Side-chain swaps in a nanobody directed at an exported pseudoazurin

The target was an exported pseudoazurin from an unclassified Halobacteriovorax, possibly a single domain of it: MFFEPSYLQINKGDTVTFKPMESFAHQPQSIFSPDGERKWQAEKGKSITVKFEKEGIHIYNCKFHFVMGMAGIIQVGKATNFEQAKNFIKTYQTKVAMRKERLIKNLNQVKN

The starting binder was a nanobody (VHH), numbered here sequentially along the chain: EVQLVESGGGLVQAGGSLRLSCVASGIIFRNSTMAWYRQPPGNERDWVATINPFLIAHADSVKGRFTVSRDNAKNTLYLQMNSLEPEDTATYYCWDRKRKIWGQGTLVTVSS

Backbone model:
């Protein structure tokens, strides 16, 4: 199962709607964000619209499919927390069974 | 060879609506990350919206007024533009992220 948009850059205040996958019930959720940013989680099988107000790297996954490498990065404005995101990804990769390198590869696309 | 062709631009009064189309040839549209950008006269190209199978994102400046969508059977990307304002006057481009190609653009002029 592919997660093609594994890196997206947006501006402060922009919105993203995370859509449920056709074949599986997904539960998109925030797993890493800049200091002070509220975590979010969709209801199982439902879409969620999130307004991103805090600059930095945000990481999300699917609660039920994360072991299959279903995770992505949203960069909001400047990557103010790049080193913290890198450290988080190193730990997170130990929990993923498949496509372990996908998140760190996408982090390398970040514009500093 | 991949080609993107925008259409649907034109002259419209403030408060009006337009729907832009971008027809893609030579690609498998279903899994692509596609975006709309616009270039106001004398200005740089600004991001408007992005769509792929998992997410939809809009710039704050067009949220609630513009909606990006796609028809995979027709290999067509759409931008529904409502409540148009003179500030929306620009040449609108579609963009294929994977292949890094632009369409030729379609001009939208919004008069007061």
């Amino acid at each position: 199962m592919f997660f093609e948009p594994s890196y997206l850059q947006i501006n402060k205040g922009d919105t993203v709607t995370f859509k449920p996958m056709e074949s599986f019930a997904h539960q998109p959720q925030s797993i890493f964000s800049p200091d002070g940013e509220r975590k979010w989680q969709a209801e199982k099988g439902k879409s969620i619209t999130v307004k991103f107000e805090k600059e930095g790297i945000h990481i999300y996954n699917c609660k039920f499919h994360f072991v299959m490498g279903m995770a992505g990065i949203i960069q909001v404005g400047k990557a103010t927390n790049f080193e913290q995101a890198k450290n988080f990804i190193k730990t997170y990769q130990t929990k993923v069974a498949m496509r372990k390198e996908r998140l760190i590869k996408n982090l390398n696309q970040v514009k500093n | 060879e991949v080609q993107l062709v925008e259409s649907g631009g034109g002259l419209v009064q403030a408060g009006g609506s337009l729907r832009l189309s971008c027809v893609a040839s030579g690609i498998i549209f279903r899994n692509s990350t596609m975006a709309w950008y616009r270039q106001p006269p004398g200005n740089e190209r600004d991001w408007v919206a992005t769509i792929n199978p998992f997410l939809i994102a809009h710039a704050d400046s067009v949220k609630g007024r513009f909606t990006v969508s796609r028809d995979n059977a027709k290999n067509t990307l759409y931008l529904q533009m409502n409540s148009l304002e003179p500030e929306d006057t620009a040449t609108y481009y579609c963009w294929d992220r994977k292949r890094k190609i632009w369409g030729q653009g379609t001009l939208v002029t919004v008069s007061s």

All structures and effects on binding described here came from computation, and none was measured experimentally.

Step 1. The swap I28->D in the binder's CDR1 was predicted to improve binding. Neither isoleucine nor aspartate held a steady contact with the target, but nearby binder R30 gained a salt bridge with target E22. The benefit may therefore have been indirect, with the new charge influencing how the loop sat. D28 was carried forward.

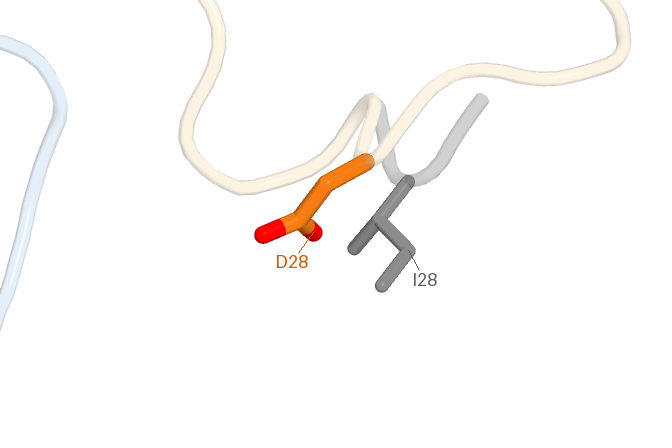
Swap I28->D, with the old binder laid onto the new pose and no target residue near enough to draw; in the close-ups, old side chains are gray, new ones orange and target residues blue. Here and below, any dashes link polar atoms that lie close in one sampled model; the text follows the consensus of the predictions, so the two can differ.

Step 2. With N52->S in CDR2, the nanobody was predicted to bind much better. Serine preserved the asparagine's backbone hydrogen bond to target K19 and added a hydrogen bond to the backbone of target E4. Binder T33 and L55 now rested against target P5, and binder F54 against target E4, while the R30 salt bridge and the contact of L55 with target F18 disappeared. The shorter side chain probably let the binder settle closer to this target loop. S52 joined D28 in the best design so far.

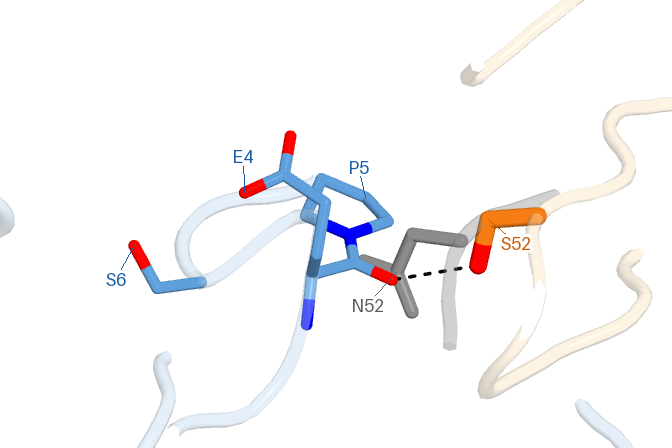
Swap N52->S, shown with target E4, P5 and S6.

Step 3. The pair T33->P + L55->T, in CDR1 and CDR2, was predicted to impair binding severely. Binder T33 had lain against target P5, and L55 against target P5, L8 and V16, but the variant could not be placed on the target with confidence. Proline restricts the backbone, and threonine offers less nonpolar surface than leucine. Either could have been responsible, and both were dropped.

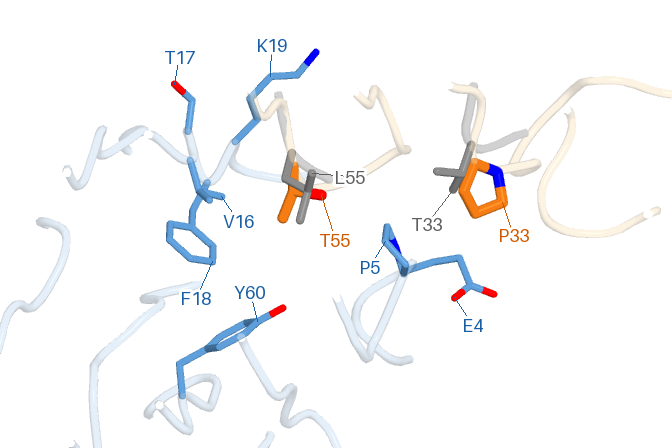
Swaps T33->P + L55->T, shown with target E4, P5, V16, T17, F18, K19 and Y60.

Step 4. Combining L55->I in CDR2 with R97->H in CDR3 was predicted to be strongly deleterious. Isoleucine still met target P5 and V16, but touched F18 in place of L8. Binder R97 had lain against target P5 and donated a hydrogen bond to the backbone of target Y7, whereas the shorter histidine made no lasting contact. The loss could not be divided between altered packing and the missing arginine contacts, and neither swap was kept.

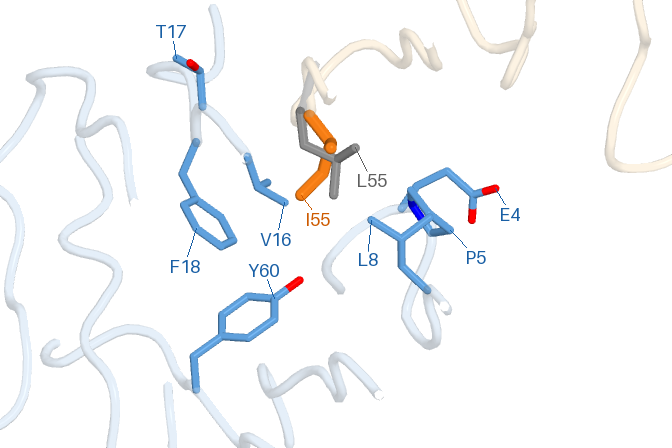
Swap L55->I, shown with target E4, P5, L8, V16, T17, F18 and Y60.

Step 5. The R97->N variant was expected to be a weaker binder than the best design so far. Asparagine only grazed target E4 and P5, giving up the arginine's packing on P5 and its hydrogen bond to the target Y7 backbone. An amide can donate hydrogen bonds, but this one apparently lacked the reach. R97 stayed.

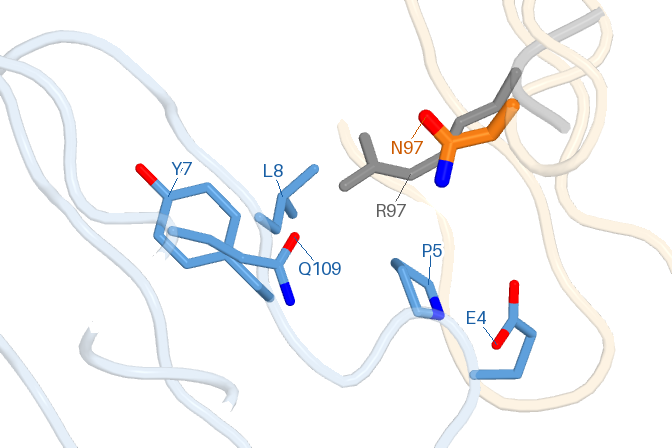
Swap R97->N, shown with target E4, P5, Y7, L8 and Q109.

Step 6. F54->R in CDR2 was predicted to destabilize the complex substantially. The phenylalanine had covered target F3, E4 and M21 while its main chain bonded to that of target K19. Arginine retained that bond and the M21 contact, and found a hydrogen bond to the backbone of target F2. However, the packing on F3 and E4 was gone, as was the backbone bond from binder S52 to target K19. One new polar contact seemed a poor exchange for a ring on this partly nonpolar surface, and F54 was retained.

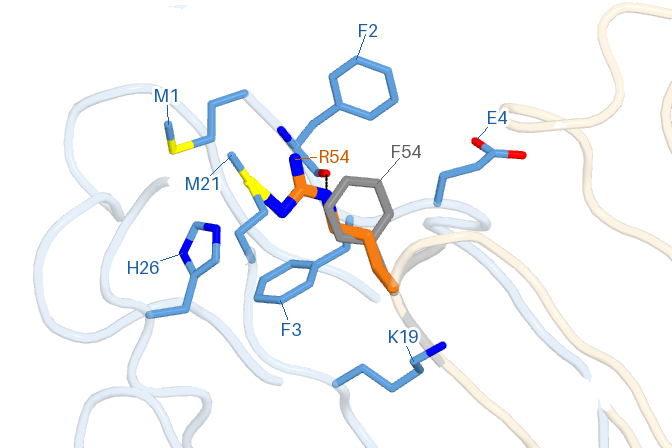
Swap F54->R, shown with target M1, F2, F3, E4, K19, M21 and H26.

Step 7. After L55->K, the nanobody was predicted to bind far worse. No reliable binding mode emerged, so the lysine's contacts could not be described. The leucine had occupied a nonpolar patch formed by target P5, L8 and V16, where burying a charge would probably be costly. This swap isolated position 55 as sensitive, though it did not settle the cause in steps 3 and 4. The leucine remained.

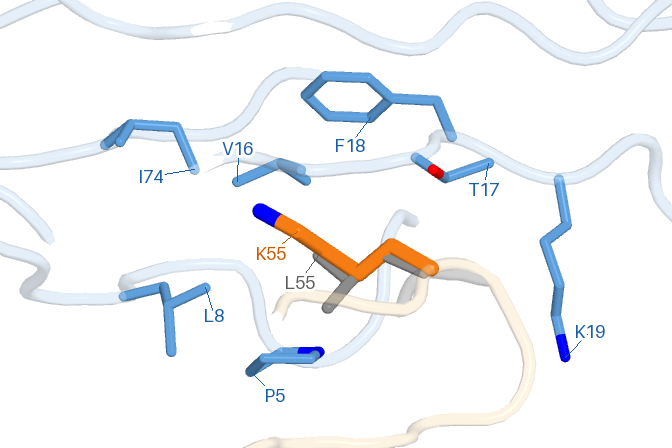
Swap L55->K, with the variant laid onto the earlier design's pose beside target P5, L8, V16, T17, F18, K19 and I74.

Step 8. The swap F54->V was predicted to impair binding. Valine touched the same target residues as phenylalanine, F3, E4 and M21, and preserved the main-chain bond with target K19. A small aliphatic group presumably covered those partners less fully than a broad ring, so nonpolar character alone did not appear sufficient. The swap was discarded.

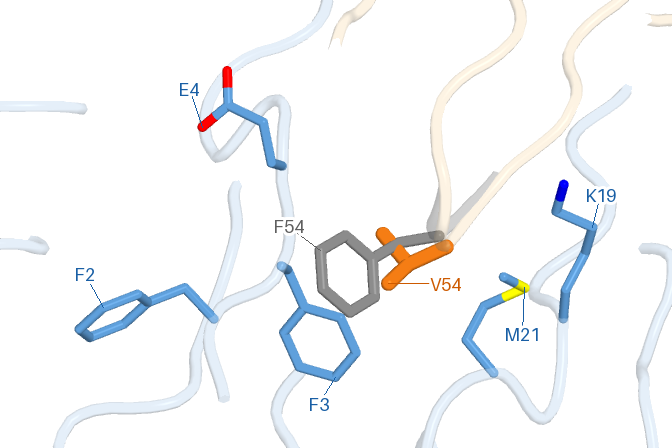
Swap F54->V, shown with target F2, F3, E4, K19 and M21.

Step 9. I51->L in CDR2 was predicted to be neutral. Both isomers merely brushed target K19, so moving the branch point of the side chain changed little at the interface. The best design so far kept I51.

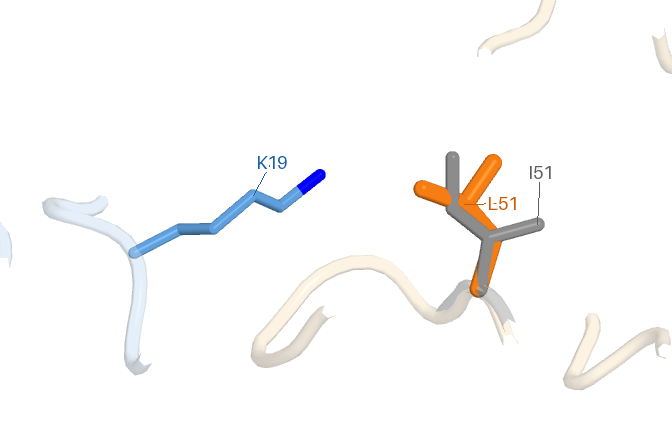
Swap I51->L, shown with target K19.

Step 10. R97->Y was predicted to be highly deleterious. Like arginine, tyrosine lay against target P5 and hydrogen-bonded to the backbone of target Y7, so the contacts did not explain the result. The positive charge or flexible length of arginine may have mattered, since asparagine also lacked both. R97 was again retained.

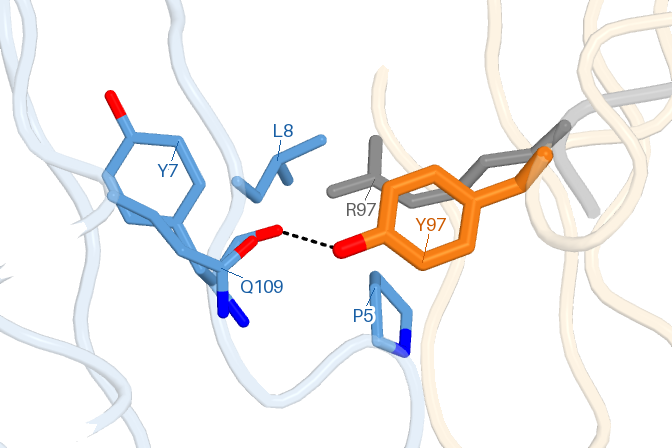
Swap R97->Y, shown with target P5, Y7, L8 and Q109.

Step 11. Together, P53->V + H58->Y in CDR2 were predicted to stabilize the complex. Binder residue 53 only skimmed target K19 before and after, and residue 58 maintained its main-chain hydrogen bond with target T15. These unchanged contacts left the gain unexplained. Removing the proline may have relaxed the loop, but neither swap was tested alone. Both entered the best design so far, alongside D28 and S52.

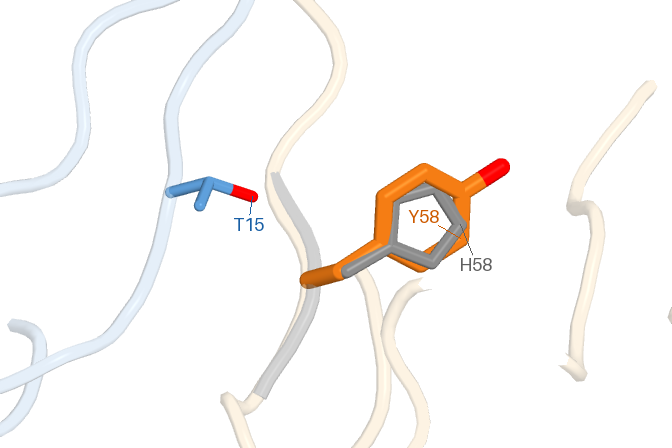
Swap H58->Y, shown with target T15.

Step 12. The T33->K variant was expected to be a much weaker binder. In the best design so far, T33 hydrogen-bonded to target E4 and sat against target P5. Lysine formed no salt bridge with E4 and reached instead to the backbone of target Y7. Binder L55 and R97 both lost their packing on P5, and binder S52 lost its bond to the E4 backbone. New contacts from binder T50 to target L8 and from R97 to target Q109 evidently did not compensate. The long side chain seemed to have displaced the binder from the E4 and P5 region, and it was not adopted.

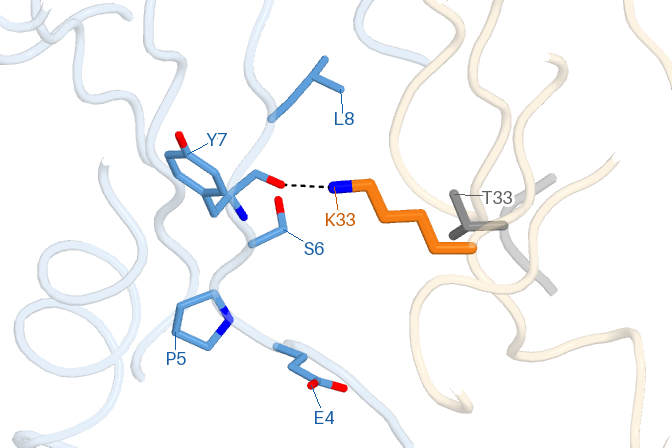
Swap T33->K, shown with target E4, P5, S6, Y7 and L8.

Step 13. F54->Y was predicted to leave binding essentially unchanged. Phenylalanine by now touched target F2 as well as F3, E4 and M21. Tyrosine preserved all of this and the main-chain bond with target K19, adding a contact with target M70 and a hydrogen bond to the target F2 backbone. Considered with the arginine and valine variants, this suggested that the aromatic ring was what counted, and that the hydroxyl's new bond only offset the cost of leaving water. F54 stayed in place.

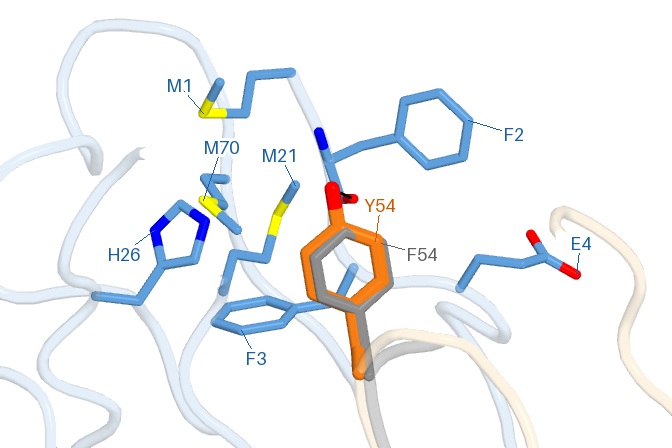
Swap F54->Y, shown with target M1, F2, F3, E4, M21, H26 and M70.

Step 14. With Y58->R, the nanobody was predicted to bind about equally well. The hydrogen bond to target T15 survived, as suits a contact made between main chains. Binder A57 lost its packing on target V16, and binder K63 came close to the like charge of target K51, with no evident net penalty. Position 58 thus appeared tolerant of quite different side chains, and Y58 was kept.

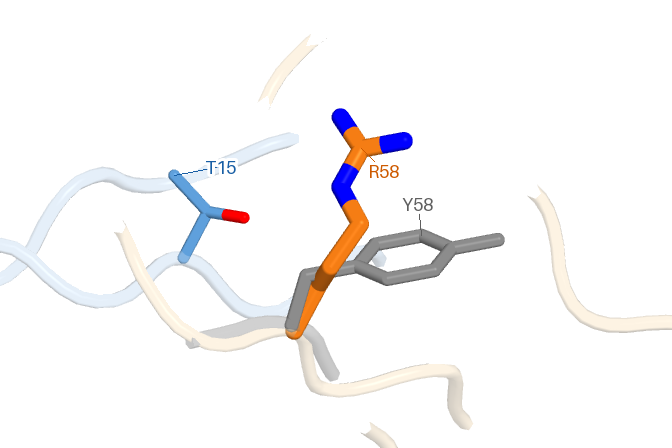
Swap Y58->R, shown with target T15.

Step 15. T33->L was predicted to destabilize the complex markedly. Leucine still rested on target P5 but could not make the threonine's hydrogen bond to target E4. Either that loss or the extra bulk could have been the cause, and this swap alone did not distinguish them. Threonine was retained.

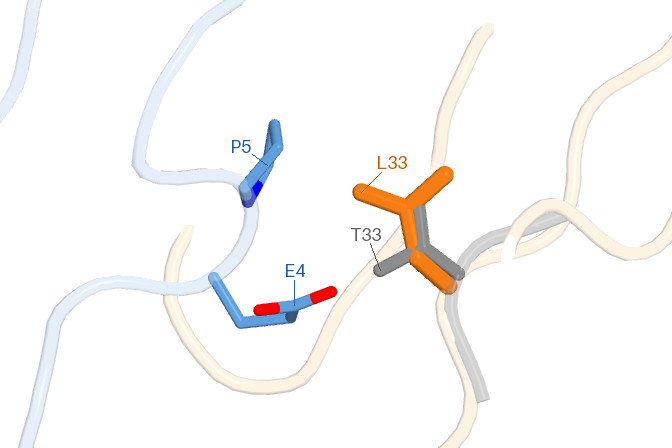
Swap T33->L, shown with target E4 and P5.

Step 16. The swap T33->V was predicted to be neutral. Valine has nearly the shape of threonine without the hydroxyl, and it packed against target E4 and P5. The hydrogen bond to E4 therefore looked dispensable, which made excess size the likelier fault of both leucine and lysine. T33 remained.

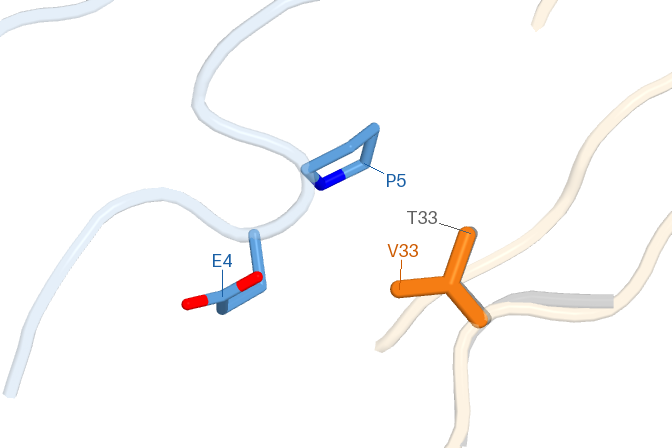
Swap T33->V, shown with target E4 and P5.

The best design overall, reached in step 11, carried I28->D + N52->S + P53->V + H58->Y. It had a confidently modelled interface and was predicted to bind much better than the starting nanobody.

Its sequence was: EVQLVESGGGLVQAGGSLRLSCVASGIDFRNSTMAWYRQPPGNERDWVATISVFLIAYADSVKGRFTVSRDNAKNTLYLQMNSLEPEDTATYYCWDRKRKIWGQGTLVTVSS

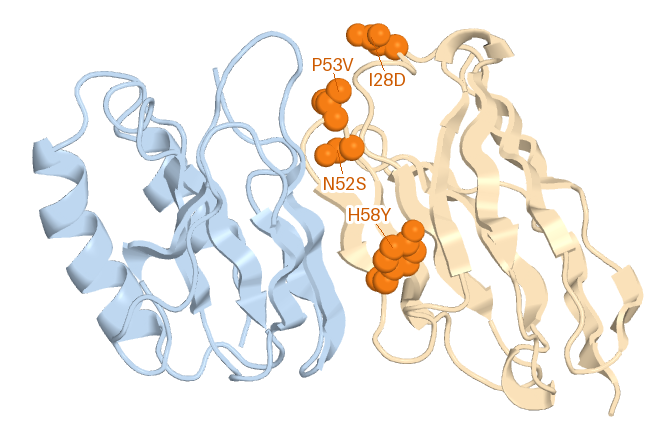
The whole final complex, with the target in pale blue, the binder in pale orange and the side chains that differ from the start as orange spheres.

The predictions favored a binder that laid CDR2 along a strand of the target, with main-chain hydrogen bonds from binder residues 54, 56 and 58 to target K19, T17 and T15. The framework extended this surface, although none of its positions was varied: binder W47 rested on target I10 and D14, K63 lay against target T15, and D60 formed a salt bridge with target K51.

The clearest predicted preferences lay around the target loop from F2 to P5. They were for a small, beta-branched threonine or valine at binder position 33, serine at 52 to bond with the target E4 backbone, and phenylalanine or tyrosine at 54 to cover target F2, F3, E4 and M21. Leucine was favored at 55 for the nonpolar patch of target P5, L8 and V16, and arginine at 97 to span P5 and reach the Y7 backbone. Aspartate at 28 and the pairing of V53 with Y58 were predicted to be beneficial for less clear reasons, while positions 51 and 58 each tolerated a substitute. The predictions argued against longer side chains at 33, a positive charge at 54 or 55, a small side chain at 54, and replacing R97, even with a residue that reproduced its contacts.